# Side-chain substitutions in a nanobody against an Arm DNA-binding domain-containing protein

The target is an Arm DNA-binding domain-containing protein from Campylobacter sp.

Target sequence: MQVKQAKPKEKEYLLGDGGNLFVRIRPNGSKYFEVIVRINSKKRRIFLSDATIISLEQARKLCEKELIRLKGLPKGMEKQN

Starting nanobody, numbered sequentially along the chain: QVQLQESGGGLVQAGGSLRLSCAAAGRSFSDLTMGWFRQAPGKEREFVGTMTVIYGITYYADSVKGRFIISRDNAKNTVYLQMNSLKPEDTAVYYCAARHRIPDGGDSRYYWGQGTQVTVSS

Folding the sequences together gives this model.
């Protein structure tokens, strides 16, 4: 994933890192890291940081923490609803 | 909605210390990413540091790394910016900013405080 080289387009779009980590690129040029997961067949988005603030490596570490947190929730208390 | 109120700005001599506070009014304090930005006269607003509140994980701009420390008090819904070894170039209006980690029905926008002046004299 080449975050710095990504250019804005007419509509916002996503670049994937191969797993649950994505960069959202807005038409105004802003970029931010987010985690996208599927819980009970529903996509959930978790904002990590503006992509100009943290590195891709740091975003991957935050993504890992979010995924571990989601696995650590008791069943029935997941962010499904 | 998140409302942010900075405090703790003032005049301090170079080499001194100052602690800024940012109180977040509203729900879901632990669900925020909170940060500090600053703007000197005639310059663009620049990033200072950020915290993912639920984890207490921080990132800092290189210019302040090792001198500034972000901390939190969850009971008071407040993050702090401890500024040590202050230099005249740290003079700026300091802004607190926040964004929800988990959007509440769509893309969350940044929320900004009103700013607090920090002046470092030599």
């Amino acid at each position: 994933m080449q975050v710095k080289q990504a250019k804005p387009k007419e509509k916002e779009y996503l670049l994937g890192d191969g797993g649950n980590l994505f960069v959202r690129i807005r038409p105004n040029g802003s970029k931010y890291f987010e985690v996208i997961v599927r819980i009970n067949s529903k996509k959930r988005r978790i904002f990590l940081s503006d992509a100009t603030i943290i590195s891709l490596e740091q975003a991957r570490k935050l993504c890992e923490k979010e995924l571990i947190r989601l696995k650590g929730l008791p069943k029935g208390m997941e962010k499904q609803n | 909605q998140v409302q942010l109120q900075e405090s703790g700005g003032g005049l301090v001599q170079a080499g001194g210390s100052l602690r800024l506070s940012c109180a977040a009014a509203g729900r879901s304090f632990s669900d925020l990413t909170m940060g500090w930005f600053r703007q000197a006269p005639g310059k663009e607003r620049e990033f200072v540091g950020t915290m993912t509140v639920i984890y207490g994980i921080t990132y800092y701009a290189d210019s302040v790394k090792g001198r500034f420390i972000i901390s939190r008090d969850n009971a008071k819904n407040t993050v702090y910016l401890q500024m040590n070894s202050l230099k005249p170039e740290d003079t700026a209006v300091y802004y607190c900013a926040a964004r929800h980690r988990i959007p509440d029905g769509g893309d969350s926008r940044y929320y900004w405080g009103q700013g607090t002046q920090v002046t470092v004299s030599s």

Every structure and every effect on binding described here comes from computation, not from experiment.

1. The first variant combines Tyr59Phe, Arg99Tyr and Arg101Gln and gives a large predicted loss against the starting design, which serves as the reference until a variant improves on it. In the reference, Tyr59 of the binder's CDR2 lies against target Ile54, Gln58 and Leu62, and Arg99 of CDR3 against target Tyr32 and Phe47. Binder Arg101 forms a salt bridge with target Glu66 and a backbone hydrogen bond with target Phe47. Neutral glutamine cannot make that salt bridge, but the variant has no reliable pose, and the three effects cannot be separated.

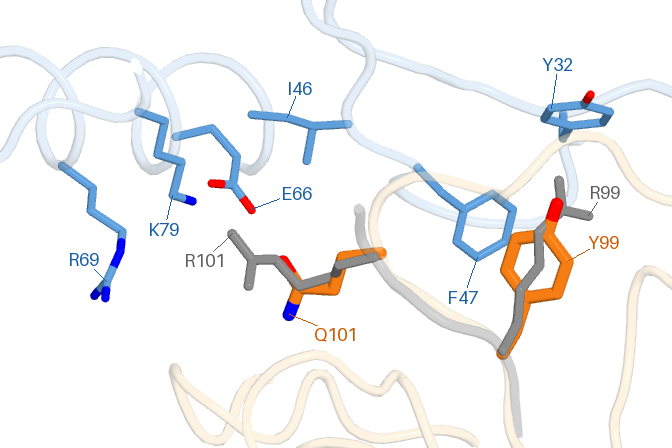
Arg101Gln and Arg99Tyr laid onto the reference pose near target Tyr32, Phe47 and Glu66, with old side chains gray, new ones orange and target residues blue. Only one of the repeated predictions is pictured each time, with dashes for its possible hydrogen bonds; the text follows the consensus of the predictions, so the two can differ.

2. Pro103Gln, in CDR3, brings a predicted gain and becomes the reference. Proline only grazes Arg45 on a target strand, whereas glutamine rests against target Arg45 and Phe47 and makes a main-chain hydrogen bond with Arg45. Next to it, binder Asp104 gains a salt bridge with target Arg44. Removing proline frees the backbone and restores its amide hydrogen, which probably helps the loop pair with the strand.

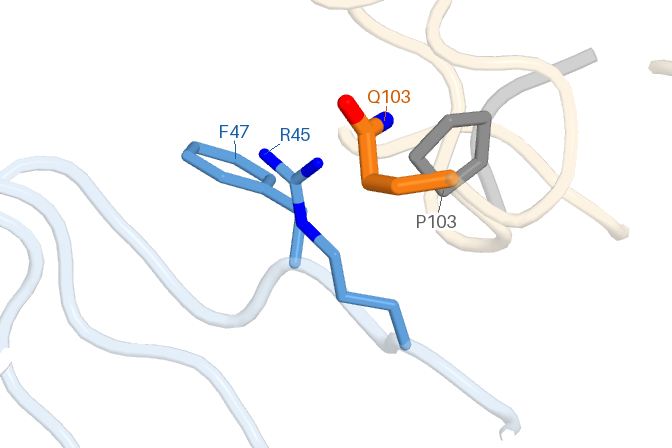
Pro103Gln beside target Arg45 and Phe47.

3. With Arg101Tyr, predicted affinity decreases sharply, and the reference stands. The arginine lies against target Ile46 and pairs with Glu66, despite the nearby positive charge of target Arg69. The variant cannot be placed with confidence. Tyrosine gives up the charge, and its rigid ring may also fit poorly where CDR3 meets the strand.

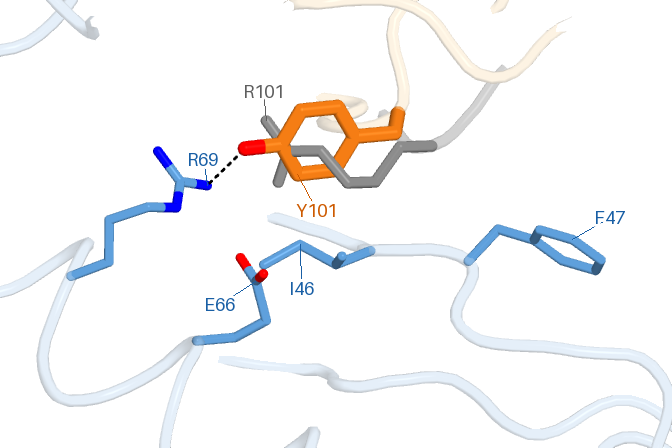
Arg101Tyr among target Ile46, Phe47, Glu66 and Arg69.

4. Gln103Lys, Asp104Glu and Tyr110Phe, all in CDR3, make a poorer predicted binder and are dropped. Lys103 keeps the backbone bond to target Arg45, but brings a like charge close to it and loses contact with target Phe47. Glu104 retains the salt bridge to target Arg44 without the hydrogen bond to the Arg45 backbone, and Phe110 loses the tyrosine's marginal contacts. The pose also shifts. Charge repulsion is a plausible contributor, though it is not isolated here.

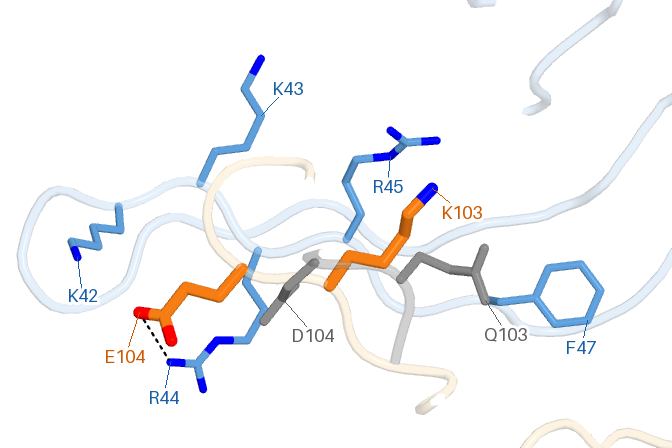
Gln103Lys and Asp104Glu near target Lys42, Arg44, Arg45 and Phe47.

5. Arg99Trp produces a predicted loss and is not kept. Arginine sits against target Tyr32 and Phe47, while tryptophan only brushes target Phe47, Leu48 and Ser49. Binder Thr33 and Arg101 lose packing contacts too. Although aromatic neighbors can suit an indole, this one appears too bulky to settle without disturbing its surroundings.

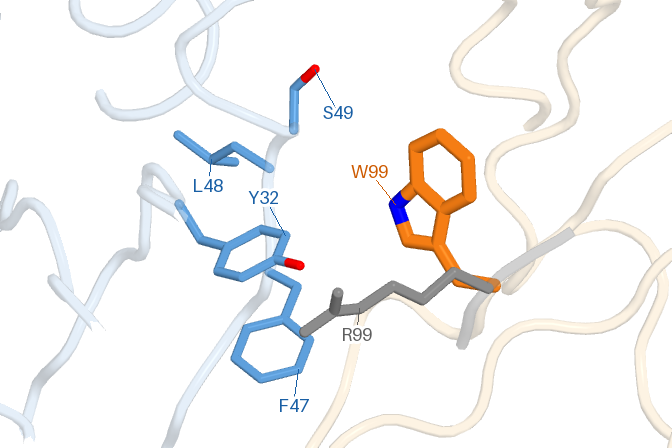
Arg99Trp with target Tyr32, Phe47, Leu48 and Ser49.

6. Combining Tyr55Arg, Arg99Leu and Asp104His causes a large predicted loss, leaving the reference in place. Tyr55, in CDR2, lies along the target helix at Lys65, Glu66 and Arg69, with hydrogen bonds to Glu66 and the Lys65 backbone. The variant removes this ring, shortens residue 99 and takes away the negative partner of target Arg44. No dependable pose emerges to show which change matters most.

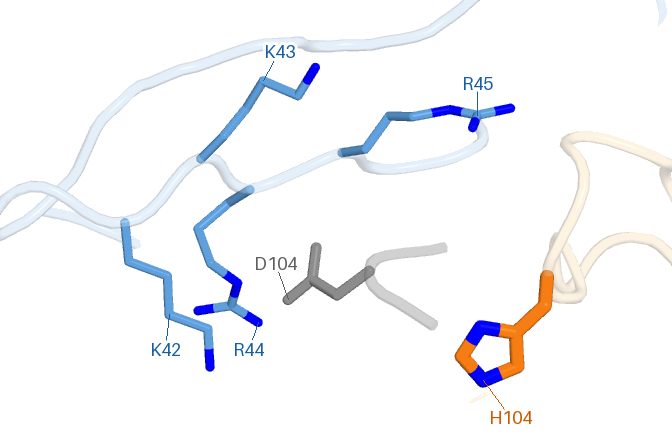
Asp104His laid onto the reference pose beside target Lys42, Lys43, Arg44 and Arg45.

7. Ile54Leu leaves predicted affinity about the same, so the reference keeps isoleucine. Either side chain at this CDR2 position leans on target Arg69, suggesting that the contact is indifferent to where the aliphatic chain branches.

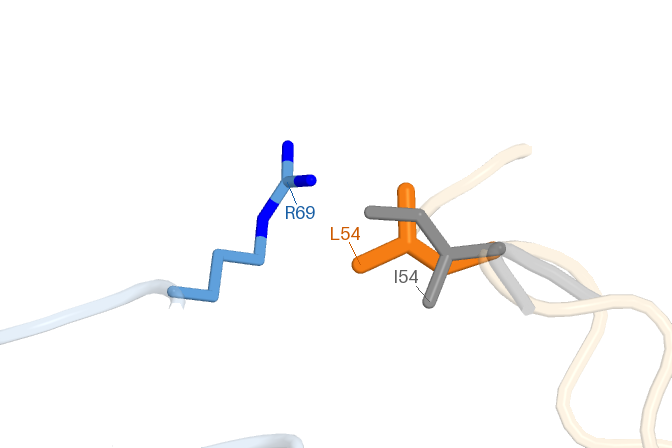
Ile54Leu next to target Arg69.

8. The variant with Tyr55Trp, Arg101Glu and Ile102Pro is a far poorer predicted binder and is discarded. Its pose is uncertain, so any explanation rests on the reference contacts. Tryptophan lacks the tyrosine hydroxyl, glutamate would face the like charge of target Glu66, and proline constrains the CDR3 backbone beside target Ile46. Any of these could contribute.

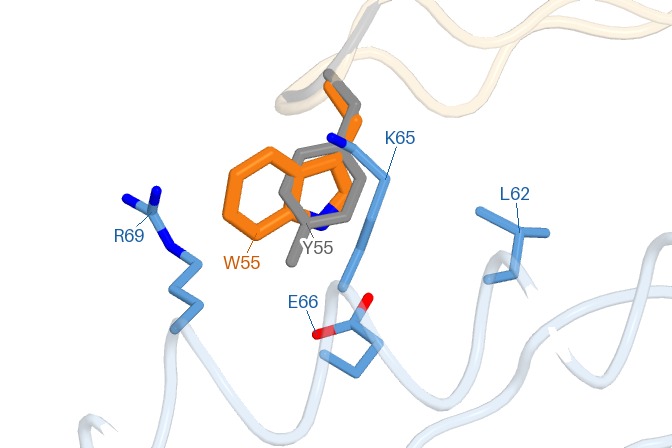
Tyr55Trp laid onto the reference pose near target Leu62, Lys65, Glu66 and Arg69.

9. Predicted affinity increases with Thr33Ile, and this variant becomes the reference. Threonine at this CDR1 position contacts target Phe47; isoleucine keeps that contact and also reaches target Leu48. A larger, nonpolar side chain seems to suit this hydrophobic stretch of strand, even though binder Arg99 loses its contact with target Tyr32.

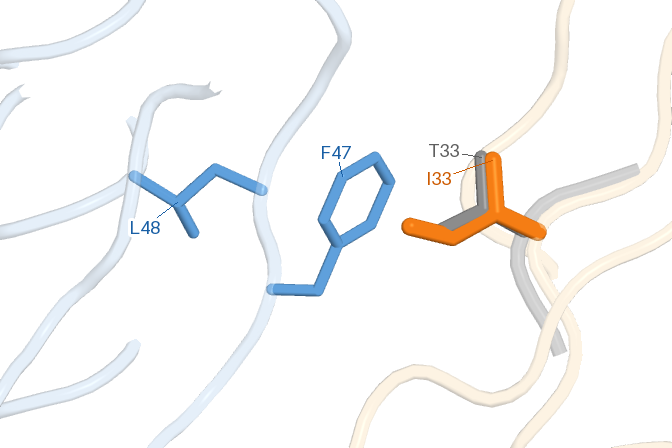
Thr33Ile beside target Phe47 and Leu48.

10. Ser30Leu, Ile54Lys and Gln103Gly together give a large predicted loss and are not carried forward. Binder residue 30 has no stable target contact in either form. Lys54 still lies against target Arg69, though now with a positive charge of its own. Gly103 preserves the backbone bond to target Arg45 but has no side chain to cover Arg45 and Phe47. The lost packing and added charge are both possible causes.

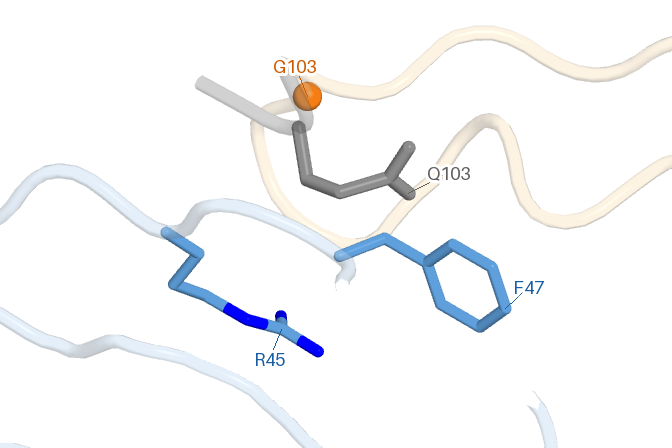
Gln103Gly with target Arg45 and Phe47.

11. With Thr50Ser, Tyr55Asp and Tyr110Trp, predicted affinity decreases greatly, and the reference is unchanged. Asp55 forms a salt bridge with target Arg69 but gives up the tyrosine's packing along the helix and its hydrogen bond to target Glu66. Binder residues 50 and 110 lose contacts that are faint to begin with, while binder Ile57 parts from target Lys65. The new ion pair probably cannot replace the ring, although the other substitutions may share the cost.

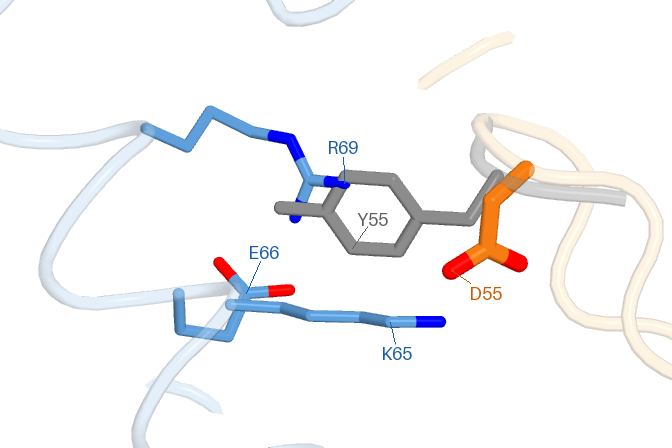
Tyr55Asp near target Lys65, Glu66 and Arg69.

12. Asp107Asn makes no appreciable difference to predicted affinity, and aspartate stays. This CDR3 residue trades a salt bridge with target Arg26 for hydrogen bonds with target Glu12 and Arg45. On a patch of mixed charge, the acid and the neutral amide appear to serve about equally well.

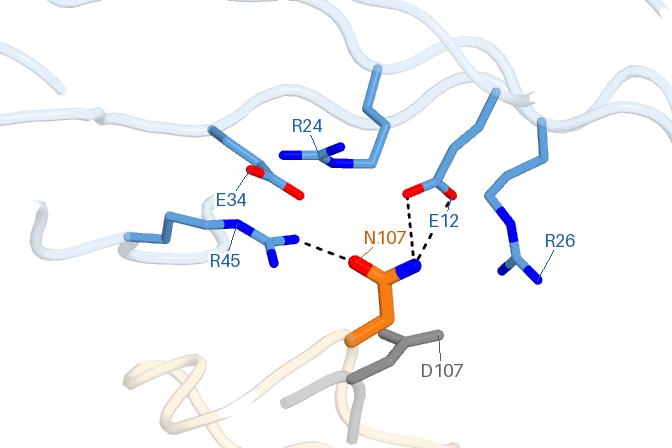
Asp107Asn among target Glu12, Arg26, Glu34 and Arg45.

13. Ile57Val is neither a better nor a poorer predicted binder, so the reference holds. Valine maintains this CDR2 position's contact with target Lys65, which suggests that isoleucine's extra carbon adds little.

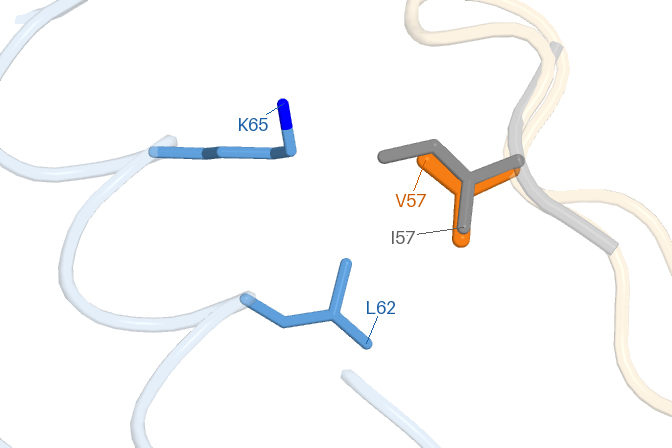
Ile57Val beside target Leu62 and Lys65.

14. Thr52His, His100Asp and Arg109Ser yield a predicted gain, and all three enter the reference. In CDR2, Thr52 has no lasting target contact, whereas His52 fits against target Leu48 and Leu62 and hydrogen-bonds to the Leu48 backbone. Binder Ile33 meanwhile loses its contact with that leucine. In CDR3, residue 100 only skims target Phe47 before and after, and residue 109 stays unengaged. Histidine's reach across strand and helix is the most visible explanation, but it is not tested alone, and the other two substitutions make the binder less positive, which may also help on this arginine-rich surface.

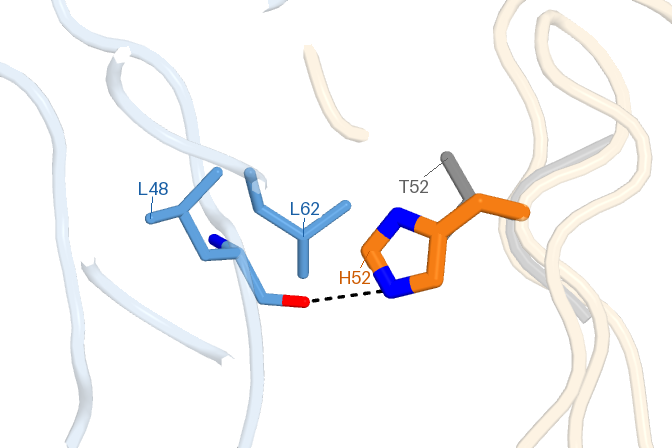
Thr52His with target Leu48 and Leu62.

15. Predicted affinity is essentially unchanged by Gly105Leu, which is not adopted. Neither residue makes a consistent contact with the target from this point in CDR3, so the added hydrophobic surface apparently has nothing to cover.

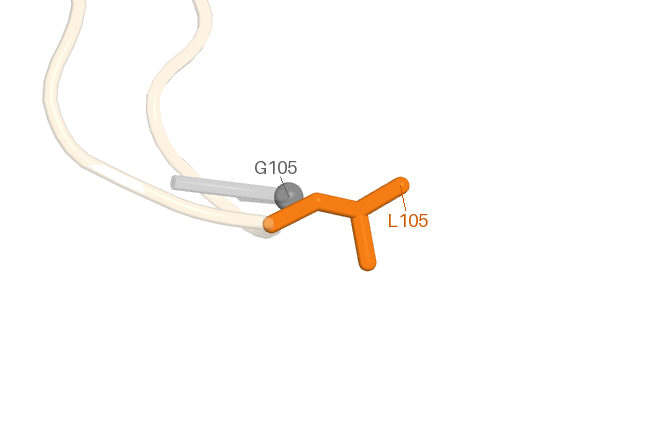
Gly105Leu, with no target residue close enough to be drawn.

16. Ile102Val results in a predicted loss, and isoleucine is retained. Isoleucine lightly touches target Arg44, Arg45 and Ile46, while valine settles against Ile46 and binder Arg101 gains packing with target Glu66. These contacts do not explain the loss.

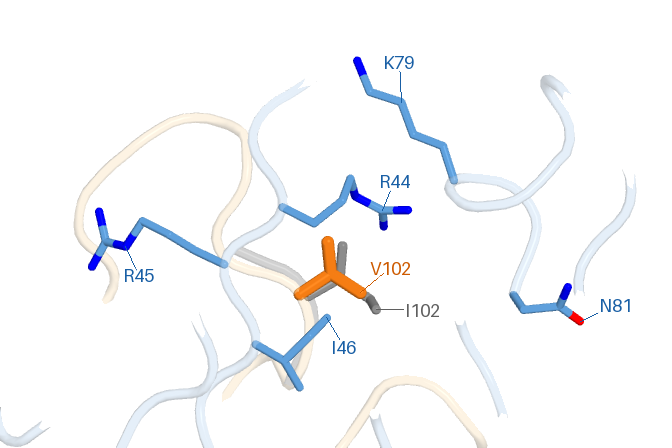
Ile102Val near target Arg44, Arg45 and Ile46.

17. Tyr55Arg on its own makes a much poorer predicted binder and is rejected. Tyrosine both lies against and hydrogen-bonds to target Lys65 and Glu66; arginine holds no stable contact, and the pose moves. Although it could in principle pair with Glu66, the flanking target Lys65 and Arg69 may repel it. Together with the other replacements at this position, the result points to the phenol group as an anchor on the helix.

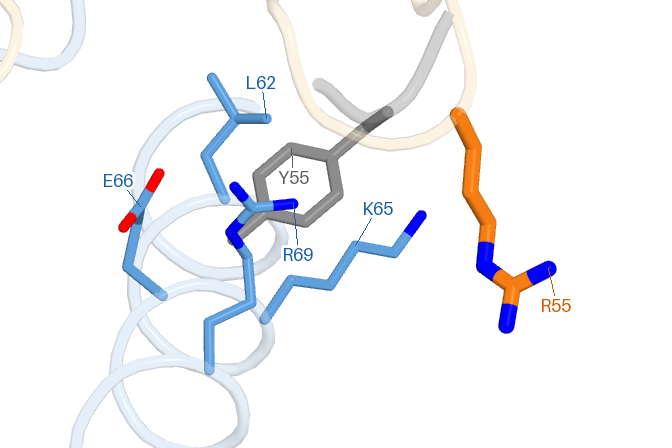
Tyr55Arg with target Leu62, Lys65, Glu66 and Arg69.

18. Tyr59Arg, Arg101Lys and Gly106Ile lead to a large predicted loss, and the reference remains. The variant has no trustworthy pose. It removes the ring that covers target Ile54, Gln58 and Leu62, and adds bulk where glycine just reaches target Arg45. Lysine conserves the charge facing target Glu66, but not arginine's reach or hydrogen-bonding geometry. The share of each substitution is unknown.

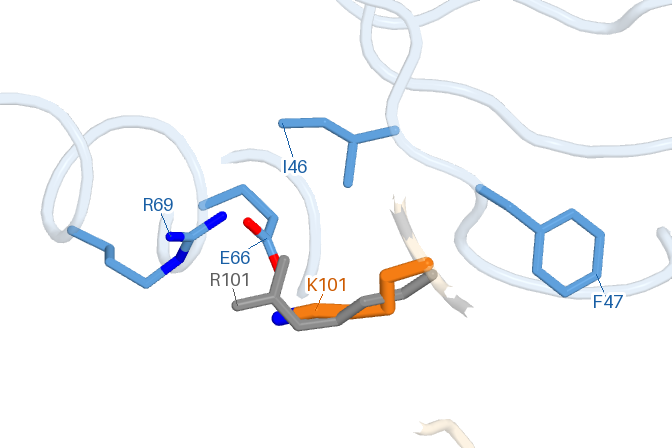
Arg101Lys among target Ile46, Phe47, Glu66 and Arg69.

19. Arg101Val decreases predicted affinity and is set aside. Valine keeps the contact with target Ile46 and the backbone bond to target Phe47, but cannot form the salt bridge with target Glu66. The loss is milder than with tyrosine in variant 3, suggesting that the charge contributes and that a compact side chain at least preserves the strand pairing.

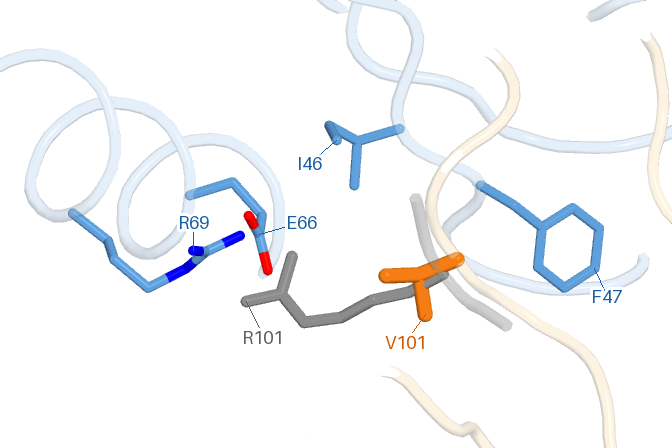
Arg101Val beside target Ile46, Phe47, Glu66 and Arg69.

The best design overall is variant 14, which carries Thr33Ile, Thr52His, His100Asp, Pro103Gln and Arg109Ser. It is a far better predicted binder than the starting nanobody, and its interface is modelled with confidence.

Final sequence: QVQLQESGGGLVQAGGSLRLSCAAAGRSFSDLIMGWFRQAPGKEREFVGTMHVIYGITYYADSVKGRFIISRDNAKNTVYLQMNSLKPEDTAVYYCAARDRIQDGGDSSYYWGQGTQVTVSS

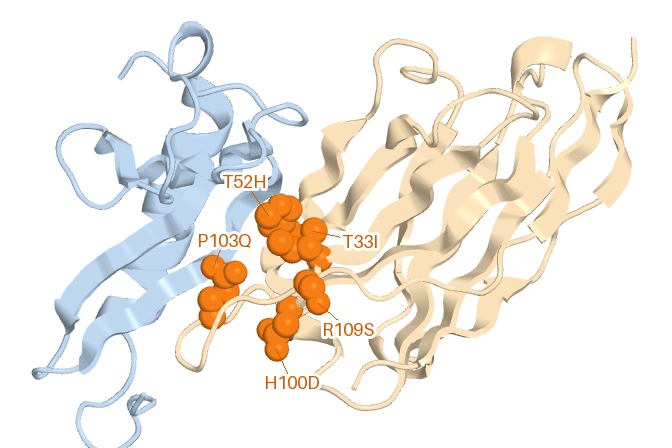
The whole final complex, with the target pale blue, the binder pale orange and the side chains that differ from the start as orange spheres.

The predictions favor a binder that engages both the target strand from Arg44 to Leu48 and the helical face from Gln58 to Arg69. Along the strand, binder positions 101 and 103 make backbone hydrogen bonds with target Phe47 and Arg45. Arginine is preferred at 101, where it also pairs with target Glu66, and glutamine at 103, where it adds packing and, in the final model, a hydrogen bond to target Glu34. Isoleucine is favored over valine between them. Binder Asp104 and Asp107 meet target Arg44, Arg45 and Arg26, although asparagine does about as well at 107. Target Phe47 is best served by binder Arg99 and a nonpolar Ile33.

On the helix, the predictions favor tyrosine at binder position 55, supported by aliphatic residues at 54 and 57 whose exact shape matters less. Binder Tyr59 and His52 both cover target Leu62, and the binder's framework Phe47 meets target Ile53, though none of these is tested alone. The changes to avoid are replacing Tyr55 or Arg101, placing large aromatic rings at 99 or 101, and returning proline to 103. Lysine at 54 or 103, beside the target's arginines, also looks unfavorable, but that evidence comes only from combined substitutions.